Replacing Residues in a Minibinder Against MraZ

What does the target offer a binder? The surface to be covered belongs to the transcriptional regulator MraZ from Clostridia. It is mostly a helical face, with strand edges and loops at its border. Greasy side chains make up much of it, among them leucines, valines, methionines and phenylalanines, but charged residues and exposed backbone lie between them. A binder therefore has to bury oil against oil and still satisfy polar groups close by.

The target's sequence: MFLGEFIHSTDAKGRVFIPAKFREALGENFVVTRSVDHCLCVYPLSEWEKFTAKLDALPMVQARDVRRFFYSAASDASLDSQGRVLIPQVLRDYAKLEKDTVVIGVNSYIEIWAQSAWEAKKASEDAQSIENLMIALES

Facing it is a helical minibinder of 92 residues, and this is the design everything begins from: SRKEEAKEAAKLVREVIKEYEETGKIDEKKYDKAYIRATEVLGERVAKLIQEIYYILIDRALPADANEDEIAKVHIKILELLLKQLEKLAAQ

How does the starting design sit? Its third helix does most of the work. Ile50, Glu52, Ile53, Ile56 and Ile58 lie against target residues such as Leu137, Leu133, Ile130 and Leu58, while Tyr55 rests among Val36, Asp65, Val66 and Phe69. Helix 2 reaches Pro59, Met60, Val61 and Gln62 of the target, and helix 4 adds contacts near the target's Met134 and Glu138. The structures and the verdicts below are all computed, the verdicts being read from modelled interfaces, and nothing here has been measured in a laboratory. Each step makes one replacement in the incumbent, the best design so far, and asks how the result compares.

Is proline in place of Tyr35 a neutral change as far as binding goes? No, it is predicted to be detrimental. Tyr35 sits in helix 2 of the binder and rests its ring against the target's Gln62. With proline there, the model no longer settles on a dependable placement for the binder, so there are no new contacts to read. A likely reason is that proline disturbs the middle of a helix, which would cost more than one tyrosine contact. The starting design remains the incumbent.

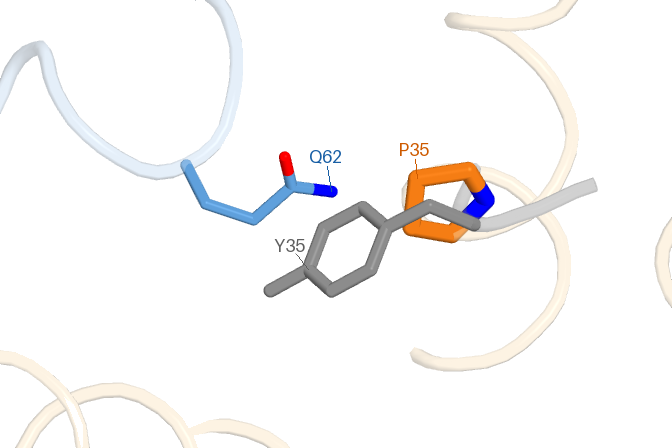
Proline in place of the binder's Tyr35, with the target's Gln62; the old side chain is gray, the new one orange and the target's residues blue. In every panel, a dashed line is a polar contact in that particular model; the text follows the consensus of the predictions, so the two can differ.

Does glutamate in place of Gln51 weaken the interaction between the binder and the target? No, the interaction is predicted to be essentially unaffected. Gln51, in helix 3, uses its side chain to hydrogen-bond with the target's Gln62, both side chain and backbone. Glutamate loses those bonds and brings a negative charge near the target's Asp65, which is also negative. That looks unfavorable on paper, yet the prediction barely moves, so these hydrogen bonds are probably not decisive. Nearby, Tyr31 gains a contact with Gln62 and Glu28 loses one with Met60. The incumbent stays.

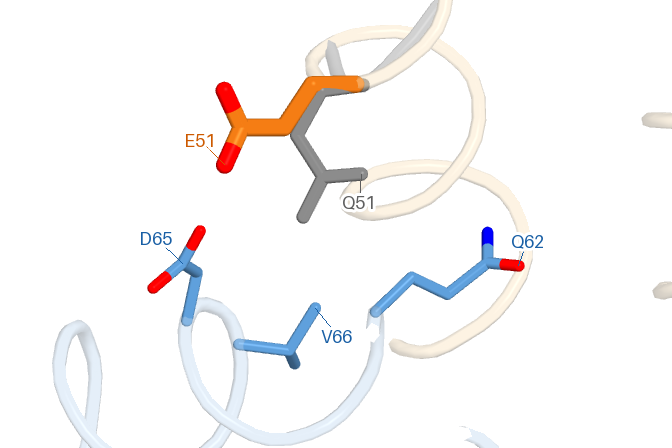
Glutamate in place of the binder's Gln51, near the target's Gln62, Asp65 and Val66.

Does phenylalanine in place of Arg45 reduce binding to the target? Yes, the prediction is that it does. Arg45 belongs to helix 3, and its side chain hydrogen-bonds to the target's backbone at Ala136 and Ser139, toward the end of the target chain. Phenylalanine has a side chain that cannot make such bonds, and the modelled complex loses its well-defined arrangement. The inference is that this spot asks for a polar partner rather than a greasy ring. The incumbent is unchanged.

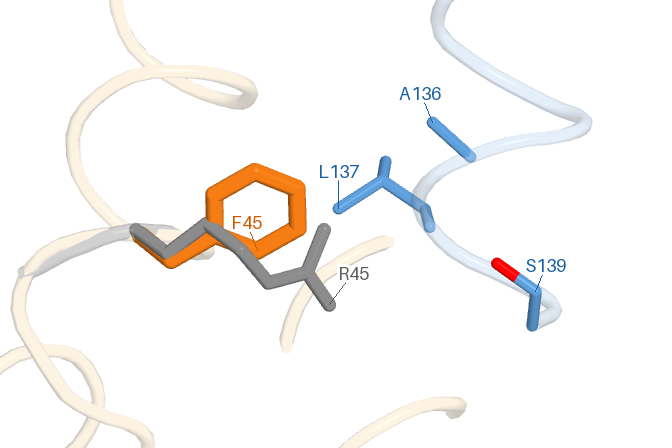
Phenylalanine in place of the binder's Arg45, with the target's Ala136, Leu137 and Ser139.

Is methionine in place of Ile56 likely to strengthen binding? No, it is probably neutral, according to the model. Ile56 is a helix 3 residue that touches the target's Ile130. The longer methionine keeps that contact and adds Ser129 and Leu133. Around it, Tyr31 gains Gln62 and Val46 gains Leu137, while Glu28 lets go of Met60. Why does the wider reach bring no predicted benefit? Perhaps because one greasy side chain is simply standing in for another. The replacement is not carried forward.

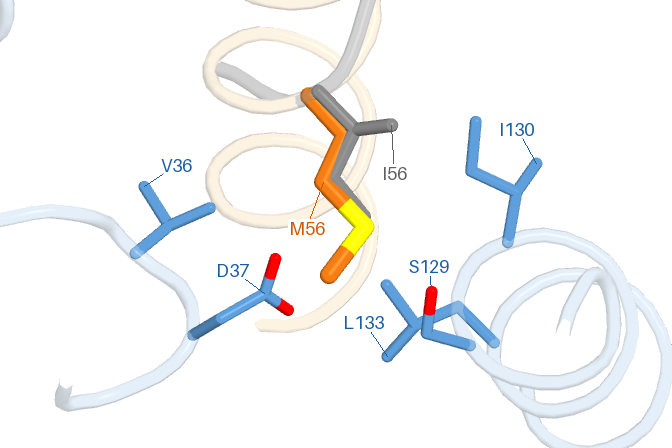
Methionine in place of the binder's Ile56, with the target's Val36, Asp37, Ser129, Ile130 and Leu133.

Is the variant with proline in place of Val46 predicted to be the better binder here? No, it is predicted to be comparable. Val46 lies near the start of helix 3 and makes only a light contact with the target's Leu137, and proline makes much the same one. Elsewhere, Lys88 now forms a salt bridge with the target's Glu138. Proline is usually easier to accommodate near the beginning of a helix than in its middle, which may be why this one is tolerated. The incumbent holds its place.

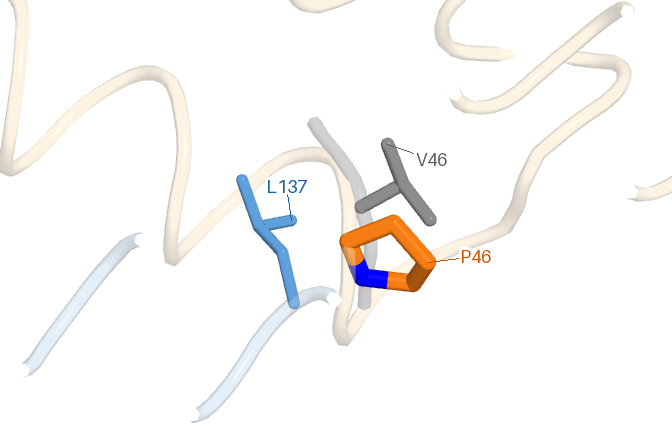
Proline in place of the binder's Val46, beside the target's Leu137.

Rate valine in place of Pro63: helps, hurts, or neutral? Neutral, by prediction. Pro63 sits in the loop after helix 3 and only grazes the target's Lys54. Valine turns instead to the target's Tyr109, and Leu62 beside it picks up Phe51 and Leu55. Against those gains, Tyr55 loses its hydrogen bond to the backbone of Asp65, and the backbone of Ile58 loses its hydrogen bond to Lys54. The gains and losses may roughly cancel. The starting design is still the incumbent.

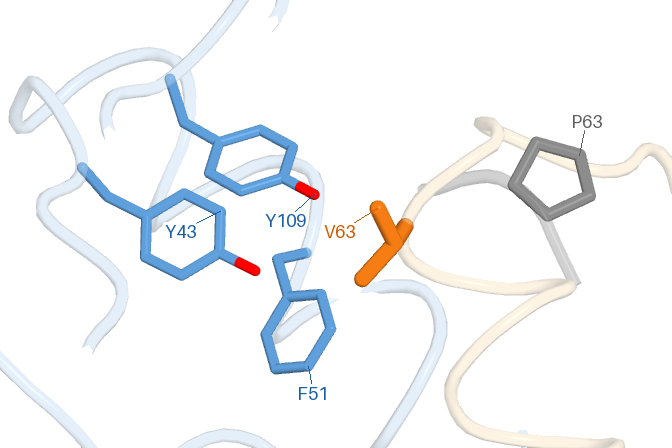
Valine in place of the binder's Pro63, with the old binder laid onto the new pose and the target's Tyr43, Phe51 and Tyr109 drawn.

Is alanine in place of Leu81 a neutral change as far as binding goes? Yes, it is predicted to be neutral. Leu81, in helix 4, leans on the target's Met134. Alanine is much smaller, yet it still touches that methionine, and Val46 and Ile53 gain contacts with Leu137 and Met134. The lost bulk may matter little because the main contact survives. The replacement is set aside.

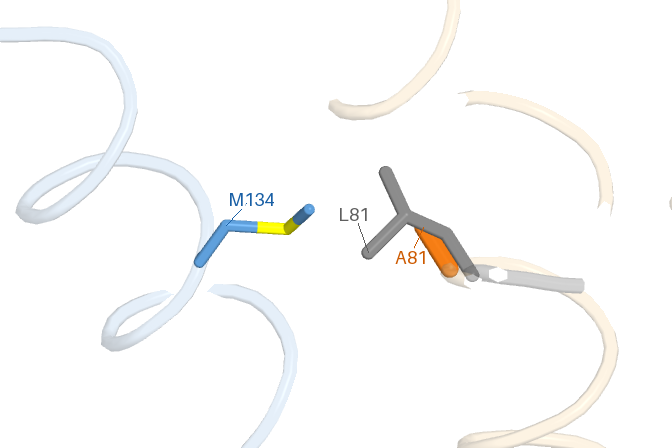
Alanine in place of the binder's Leu81, beside the target's Met134.

Does glutamate in place of Ala64 weaken the interaction between the binder and the target? No, the model leaves it essentially unaffected. Ala64 is a loop residue resting against the target's Lys50. Glutamate gives up that contact and places its negative charge close to another, the target's Glu47. Glu28 also loses Met60 again. Like charges repel, but here the cost appears too small to register, perhaps because this loop contributes little to begin with. The incumbent remains as it was.

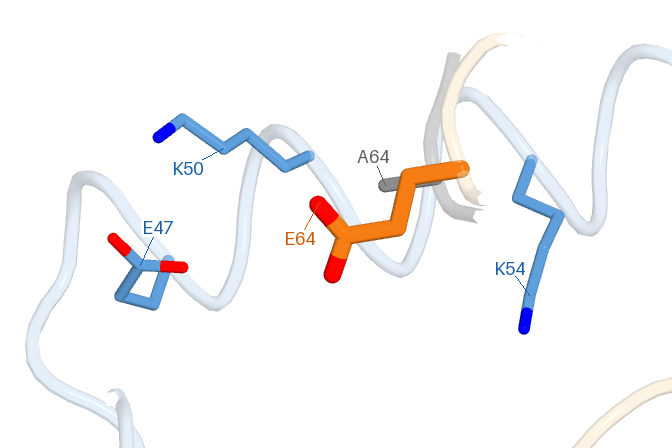
Glutamate in place of the binder's Ala64, with the target's Glu47, Lys50 and Lys54.

Does arginine in place of Glu28 reduce binding to the target? No, binding is predicted to hold. Glu28 is in helix 2, lying against the target's Pro59 and Met60. Arginine keeps the proline and drops the methionine, so even a reversal of charge goes unpunished. Tyr31 gains Gln62, and Ala64 loses Lys50. The contact between Glu28 and Met60 has already vanished in several comparable variants, which suggests that it is dispensable. The incumbent does not change.

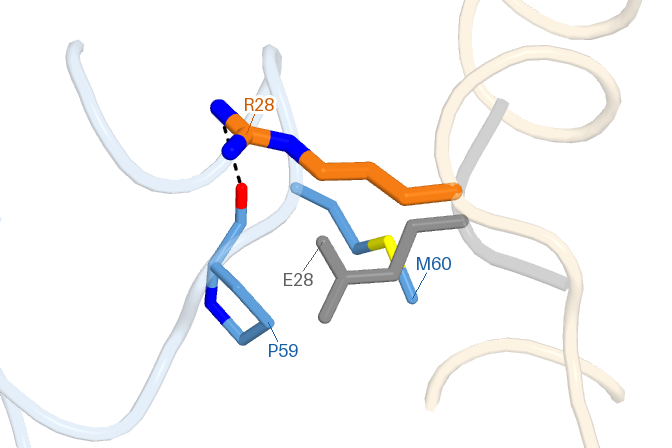
Arginine in place of the binder's Glu28, with the target's Pro59 and Met60.

Is glutamate in place of Asp59 likely to strengthen binding? Yes, very likely, and the predicted gain is large. Asp59, near the end of helix 3, touches only the target's Phe70. Glutamate carries the same charge on a longer side chain. It keeps Phe70, reaches Ser35 and Val36, and hydrogen-bonds to Ser35 and to the backbone of Val36, while its own backbone bonds to Lys54. Nearby, Ile56 meets Val36, and Arg60 hydrogen-bonds to Ser35 and Tyr109 and is no longer crowded by the like charge of Lys121. Only Ala64 loses a contact, with Lys50. The extra length plausibly explains the new reach. This replacement is carried forward, and the design with Glu59 becomes the incumbent.

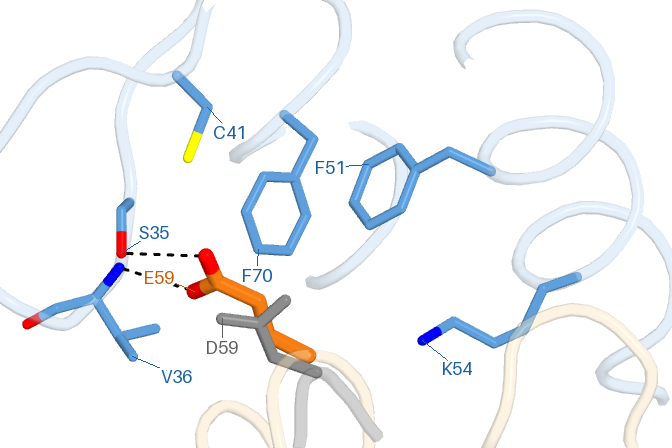
Glutamate in place of the binder's Asp59, with the target's Ser35, Val36, Cys41, Phe51, Lys54 and Phe70.

Is the variant with lysine in place of Ile58 predicted to be the better binder here? No, it is predicted to be far worse. Ile58 sits in helix 3 against the target's Leu58 and Val66, while its backbone hydrogen-bonds to Lys54. With lysine, the model finds no placement it can trust. The likely trouble is a charged side chain where the target presents greasy ones. The design with Glu59 stays the incumbent.

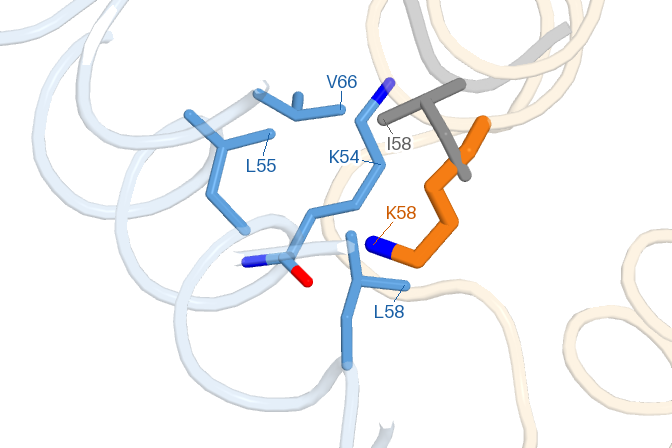
Lysine in place of the binder's Ile58, laid onto the earlier design's pose, with the target's Lys54, Leu55, Leu58 and Val66.

Rate tyrosine in place of Lys88: helps, hurts, or neutral? Neutral, the model suggests. Lys88 is in helix 4, near the binder's end, and its side chain hydrogen-bonds to the backbone of the target's Glu138. Tyrosine finds no lasting contact with the target at all. Losing that bond without a predicted penalty hints that it adds little here. The incumbent carries on.

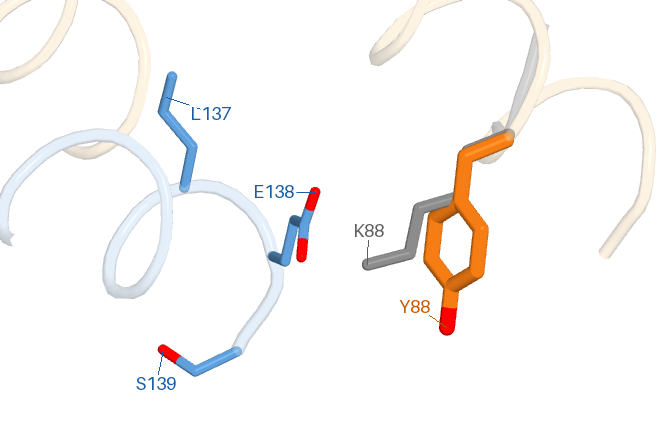
Tyrosine in place of the binder's Lys88, with the target's Leu137, Glu138 and Ser139.

Is lysine in place of Arg60 a neutral change as far as binding goes? No, it is predicted to be beneficial. Arg60, at the end of helix 3, forms salt bridges with the target's Asp37 and Glu111 and hydrogen bonds with Ser35 and Tyr109. Lysine keeps the salt bridges and gives up the hydrogen bonds. Would that list alone foretell a gain? It would not, and the contacts leave the improvement unexplained. They do show that the positive charge still meets its negative partners. Lysine is carried forward, so the incumbent now has Glu59 and Lys60.

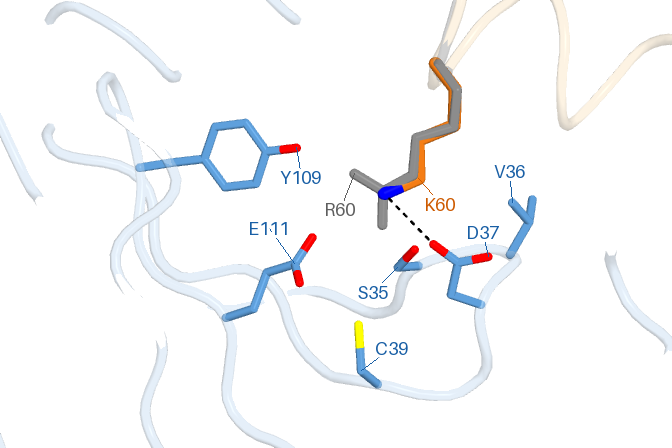
Lysine in place of the binder's Arg60, with the target's Ser35, Val36, Asp37, Cys39, Tyr109 and Glu111.

Does isoleucine in place of Tyr55 weaken the interaction between the binder and the target? No, the interaction is predicted to tighten. Tyr55, in the middle of helix 3, touches Val36, Asp65, Val66 and Phe69 of the target. Isoleucine leaves the charged Asp65 and takes up Phe70, so its neighbors are now all greasy. A purely hydrophobic side chain plausibly suits that company better than a tyrosine with its polar hydroxyl. In addition, Gln51 gains a hydrogen bond to the backbone of Gln62, and Tyr54 gains Ala63. The incumbent now carries Ile55, Glu59 and Lys60.

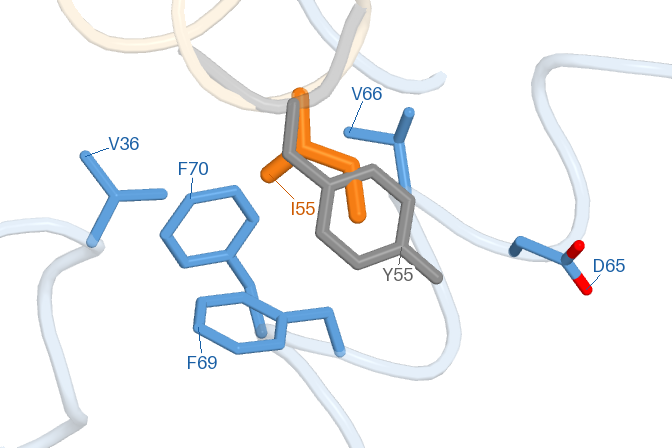
Isoleucine in place of the binder's Tyr55, with the target's Val36, Asp65, Val66, Phe69 and Phe70.

Does arginine in place of Gln51 reduce binding to the target? No, binding is predicted to hold. In this incumbent, Gln51 hydrogen-bonds to the backbone of the target's Gln62 and lies against Asp65. Arginine keeps the second contact and loses the first, while Glu59 regains Val36. Glutamate was tolerated here earlier, in the starting design, and now a positive charge is tolerated too. The position seems forgiving of either charge. The incumbent is kept.

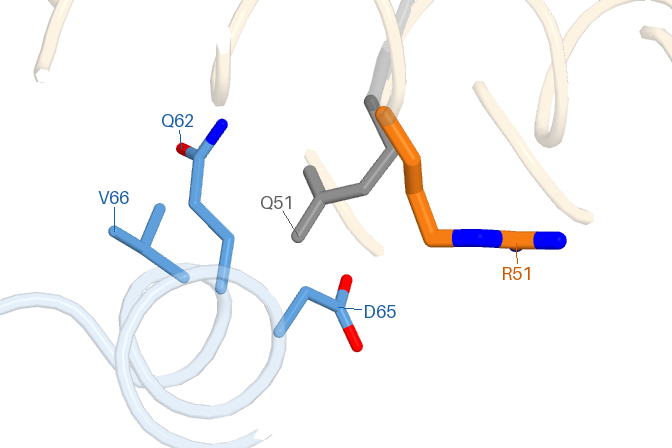
Arginine in place of the binder's Gln51, with the target's Gln62, Asp65 and Val66.

Is arginine in place of Pro63 likely to strengthen binding? No, it probably weakens it, on the model's reckoning. That may surprise, because the arginine hydrogen-bonds to the target's Tyr43 and Tyr109, and the binder's Asp65 forms a salt bridge with the target's Lys54. Glu59 also meets Val36, and Leu62 meets Leu55. But Ile55 loses Phe70, Gln51 loses its bond to the backbone of Gln62, and the backbone of Ile58 loses Lys54. Perhaps the large charged side chain disturbs its surroundings. Still, valine at this position also cost the Ile58 bond without a predicted penalty, so that loss alone is a doubtful explanation. The incumbent stands.

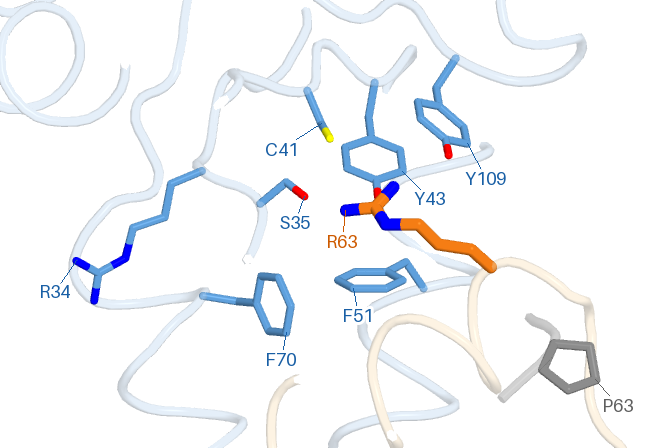
Arginine in place of the binder's Pro63, with the old binder laid onto the new pose and the target's Arg34, Ser35, Cys41, Tyr43, Phe51, Phe70 and Tyr109 drawn.

Is the variant with glutamate in place of Leu12 predicted to be the better binder here? No, it is predicted to be comparable. Leu12 is in helix 1, which lies away from the target, and neither leucine nor glutamate makes a steady contact there. Gln51 loses its hydrogen bond to the backbone of Gln62, as it did with arginine at 51, again without a predicted cost. A residue that does not meet the target has little direct say in binding. The incumbent continues.

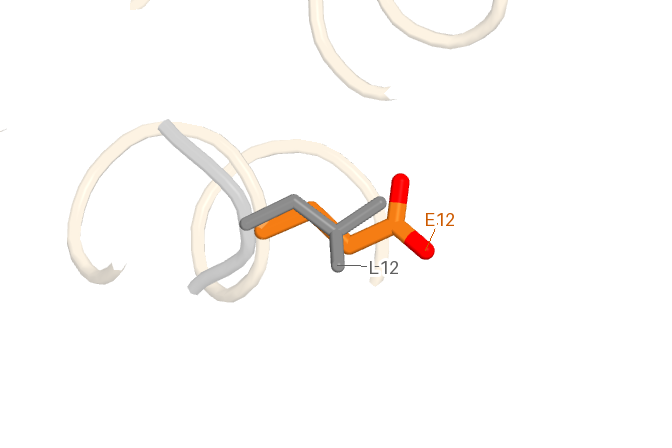
Glutamate in place of the binder's Leu12, where no target residue is close enough to be drawn.

Rate asparagine in place of Asp32: helps, hurts, or neutral? It hurts, by prediction. Asp32, in helix 2, hydrogen-bonds through its side chain to the backbone of the target's Val61 and rests against that residue. Asparagine is nearly the same size and keeps both interactions. Tyr35 even gains Val61, and Glu59 gains Val36, while Gln51 loses its bond to the backbone of Gln62, a loss that looked harmless before. So the contacts do not account for the result. What certainly goes is the negative charge, and that may be what counts. Asp32 is retained.

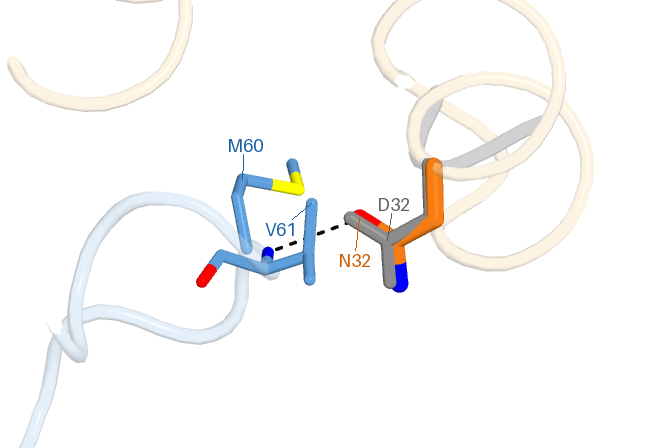
Asparagine in place of the binder's Asp32, with the target's Met60 and Val61.

Is aspartate in place of Ile58 a neutral change as far as binding goes? No, it is predicted to be strongly detrimental. Here again is the isoleucine that lies against the target's Leu58 and Val66, with its backbone bonded to Lys54. Aspartate leaves the model without a credible placement, just as lysine did. Since negative and positive charges both fail, the likely problem is charge itself in greasy surroundings, not its sign. The incumbent keeps Ile58.

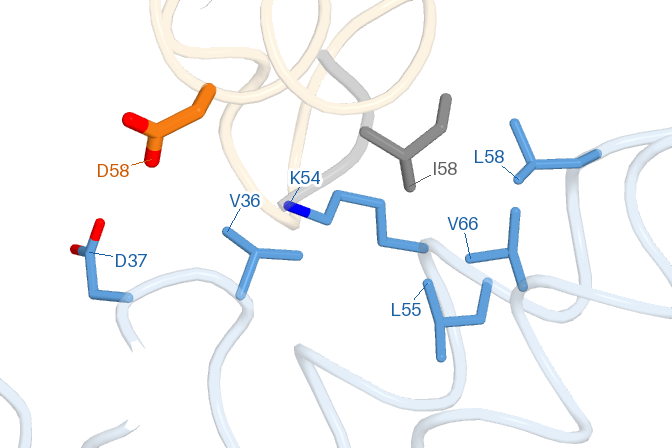
Aspartate in place of the binder's Ile58, laid onto the earlier design's pose, with the target's Val36, Asp37, Lys54, Leu55, Leu58 and Val66.

Where does this leave the design? The best one differs from the start by isoleucine in place of Tyr55, glutamate in place of Asp59 and lysine in place of Arg60, and it is predicted to be far better than the start. Its sequence: SRKEEAKEAAKLVREVIKEYEETGKIDEKKYDKAYIRATEVLGERVAKLIQEIYIILIEKALPADANEDEIAKVHIKILELLLKQLEKLAAQ

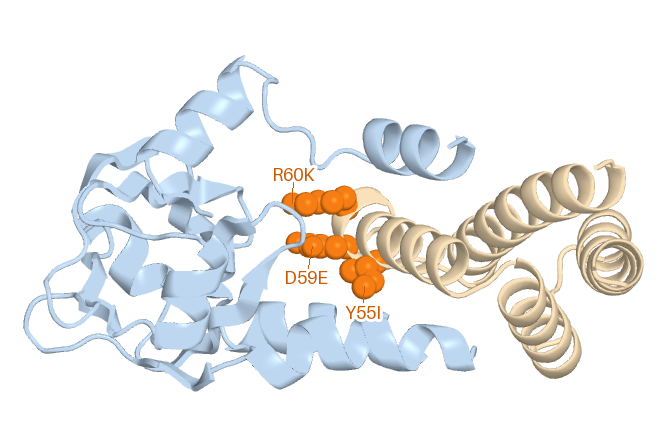
The whole final complex, with the target in pale blue, the binder in pale orange and the side chains that differ from the start as orange spheres.

What, then, does this target want from a binder? The predictions favor a third helix that carries the center of the interface. At 58 they favor a greasy side chain against the target's Leu58 and Val66, and they warn strongly against a charge of either sign. At 55 they favor isoleucine over tyrosine, among Val36, Val66, Phe69 and Phe70. At 59 they favor a negative side chain long enough to reach Ser35 and the backbone of Val36, which means glutamate over aspartate. At 60 they favor a positive charge facing Asp37 and Glu111, with lysine ahead of arginine for reasons the contacts leave open.

At the edges, they favor keeping Arg45, which bonds to the target's backbone near the chain's end, and Asp32, which meets Val61. Each was tested with a single alternative, so the full range of acceptable side chains is unknown. What should be avoided? Proline at 35, within helix 2, and probably arginine at 63, although valine there is tolerated.

Where is there freedom? The replacements tried at 12, 28, 46, 51, 56, 64, 81 and 88 change little in the predictions, so those positions could be varied for other purposes, with each new choice checked afresh. And the general lesson? A longer list of contacts does not guarantee a better predicted binder. Matching the character of each patch, greasy to greasy and charge to opposite charge, is the sounder guide here, and even that leaves some outcomes unexplained.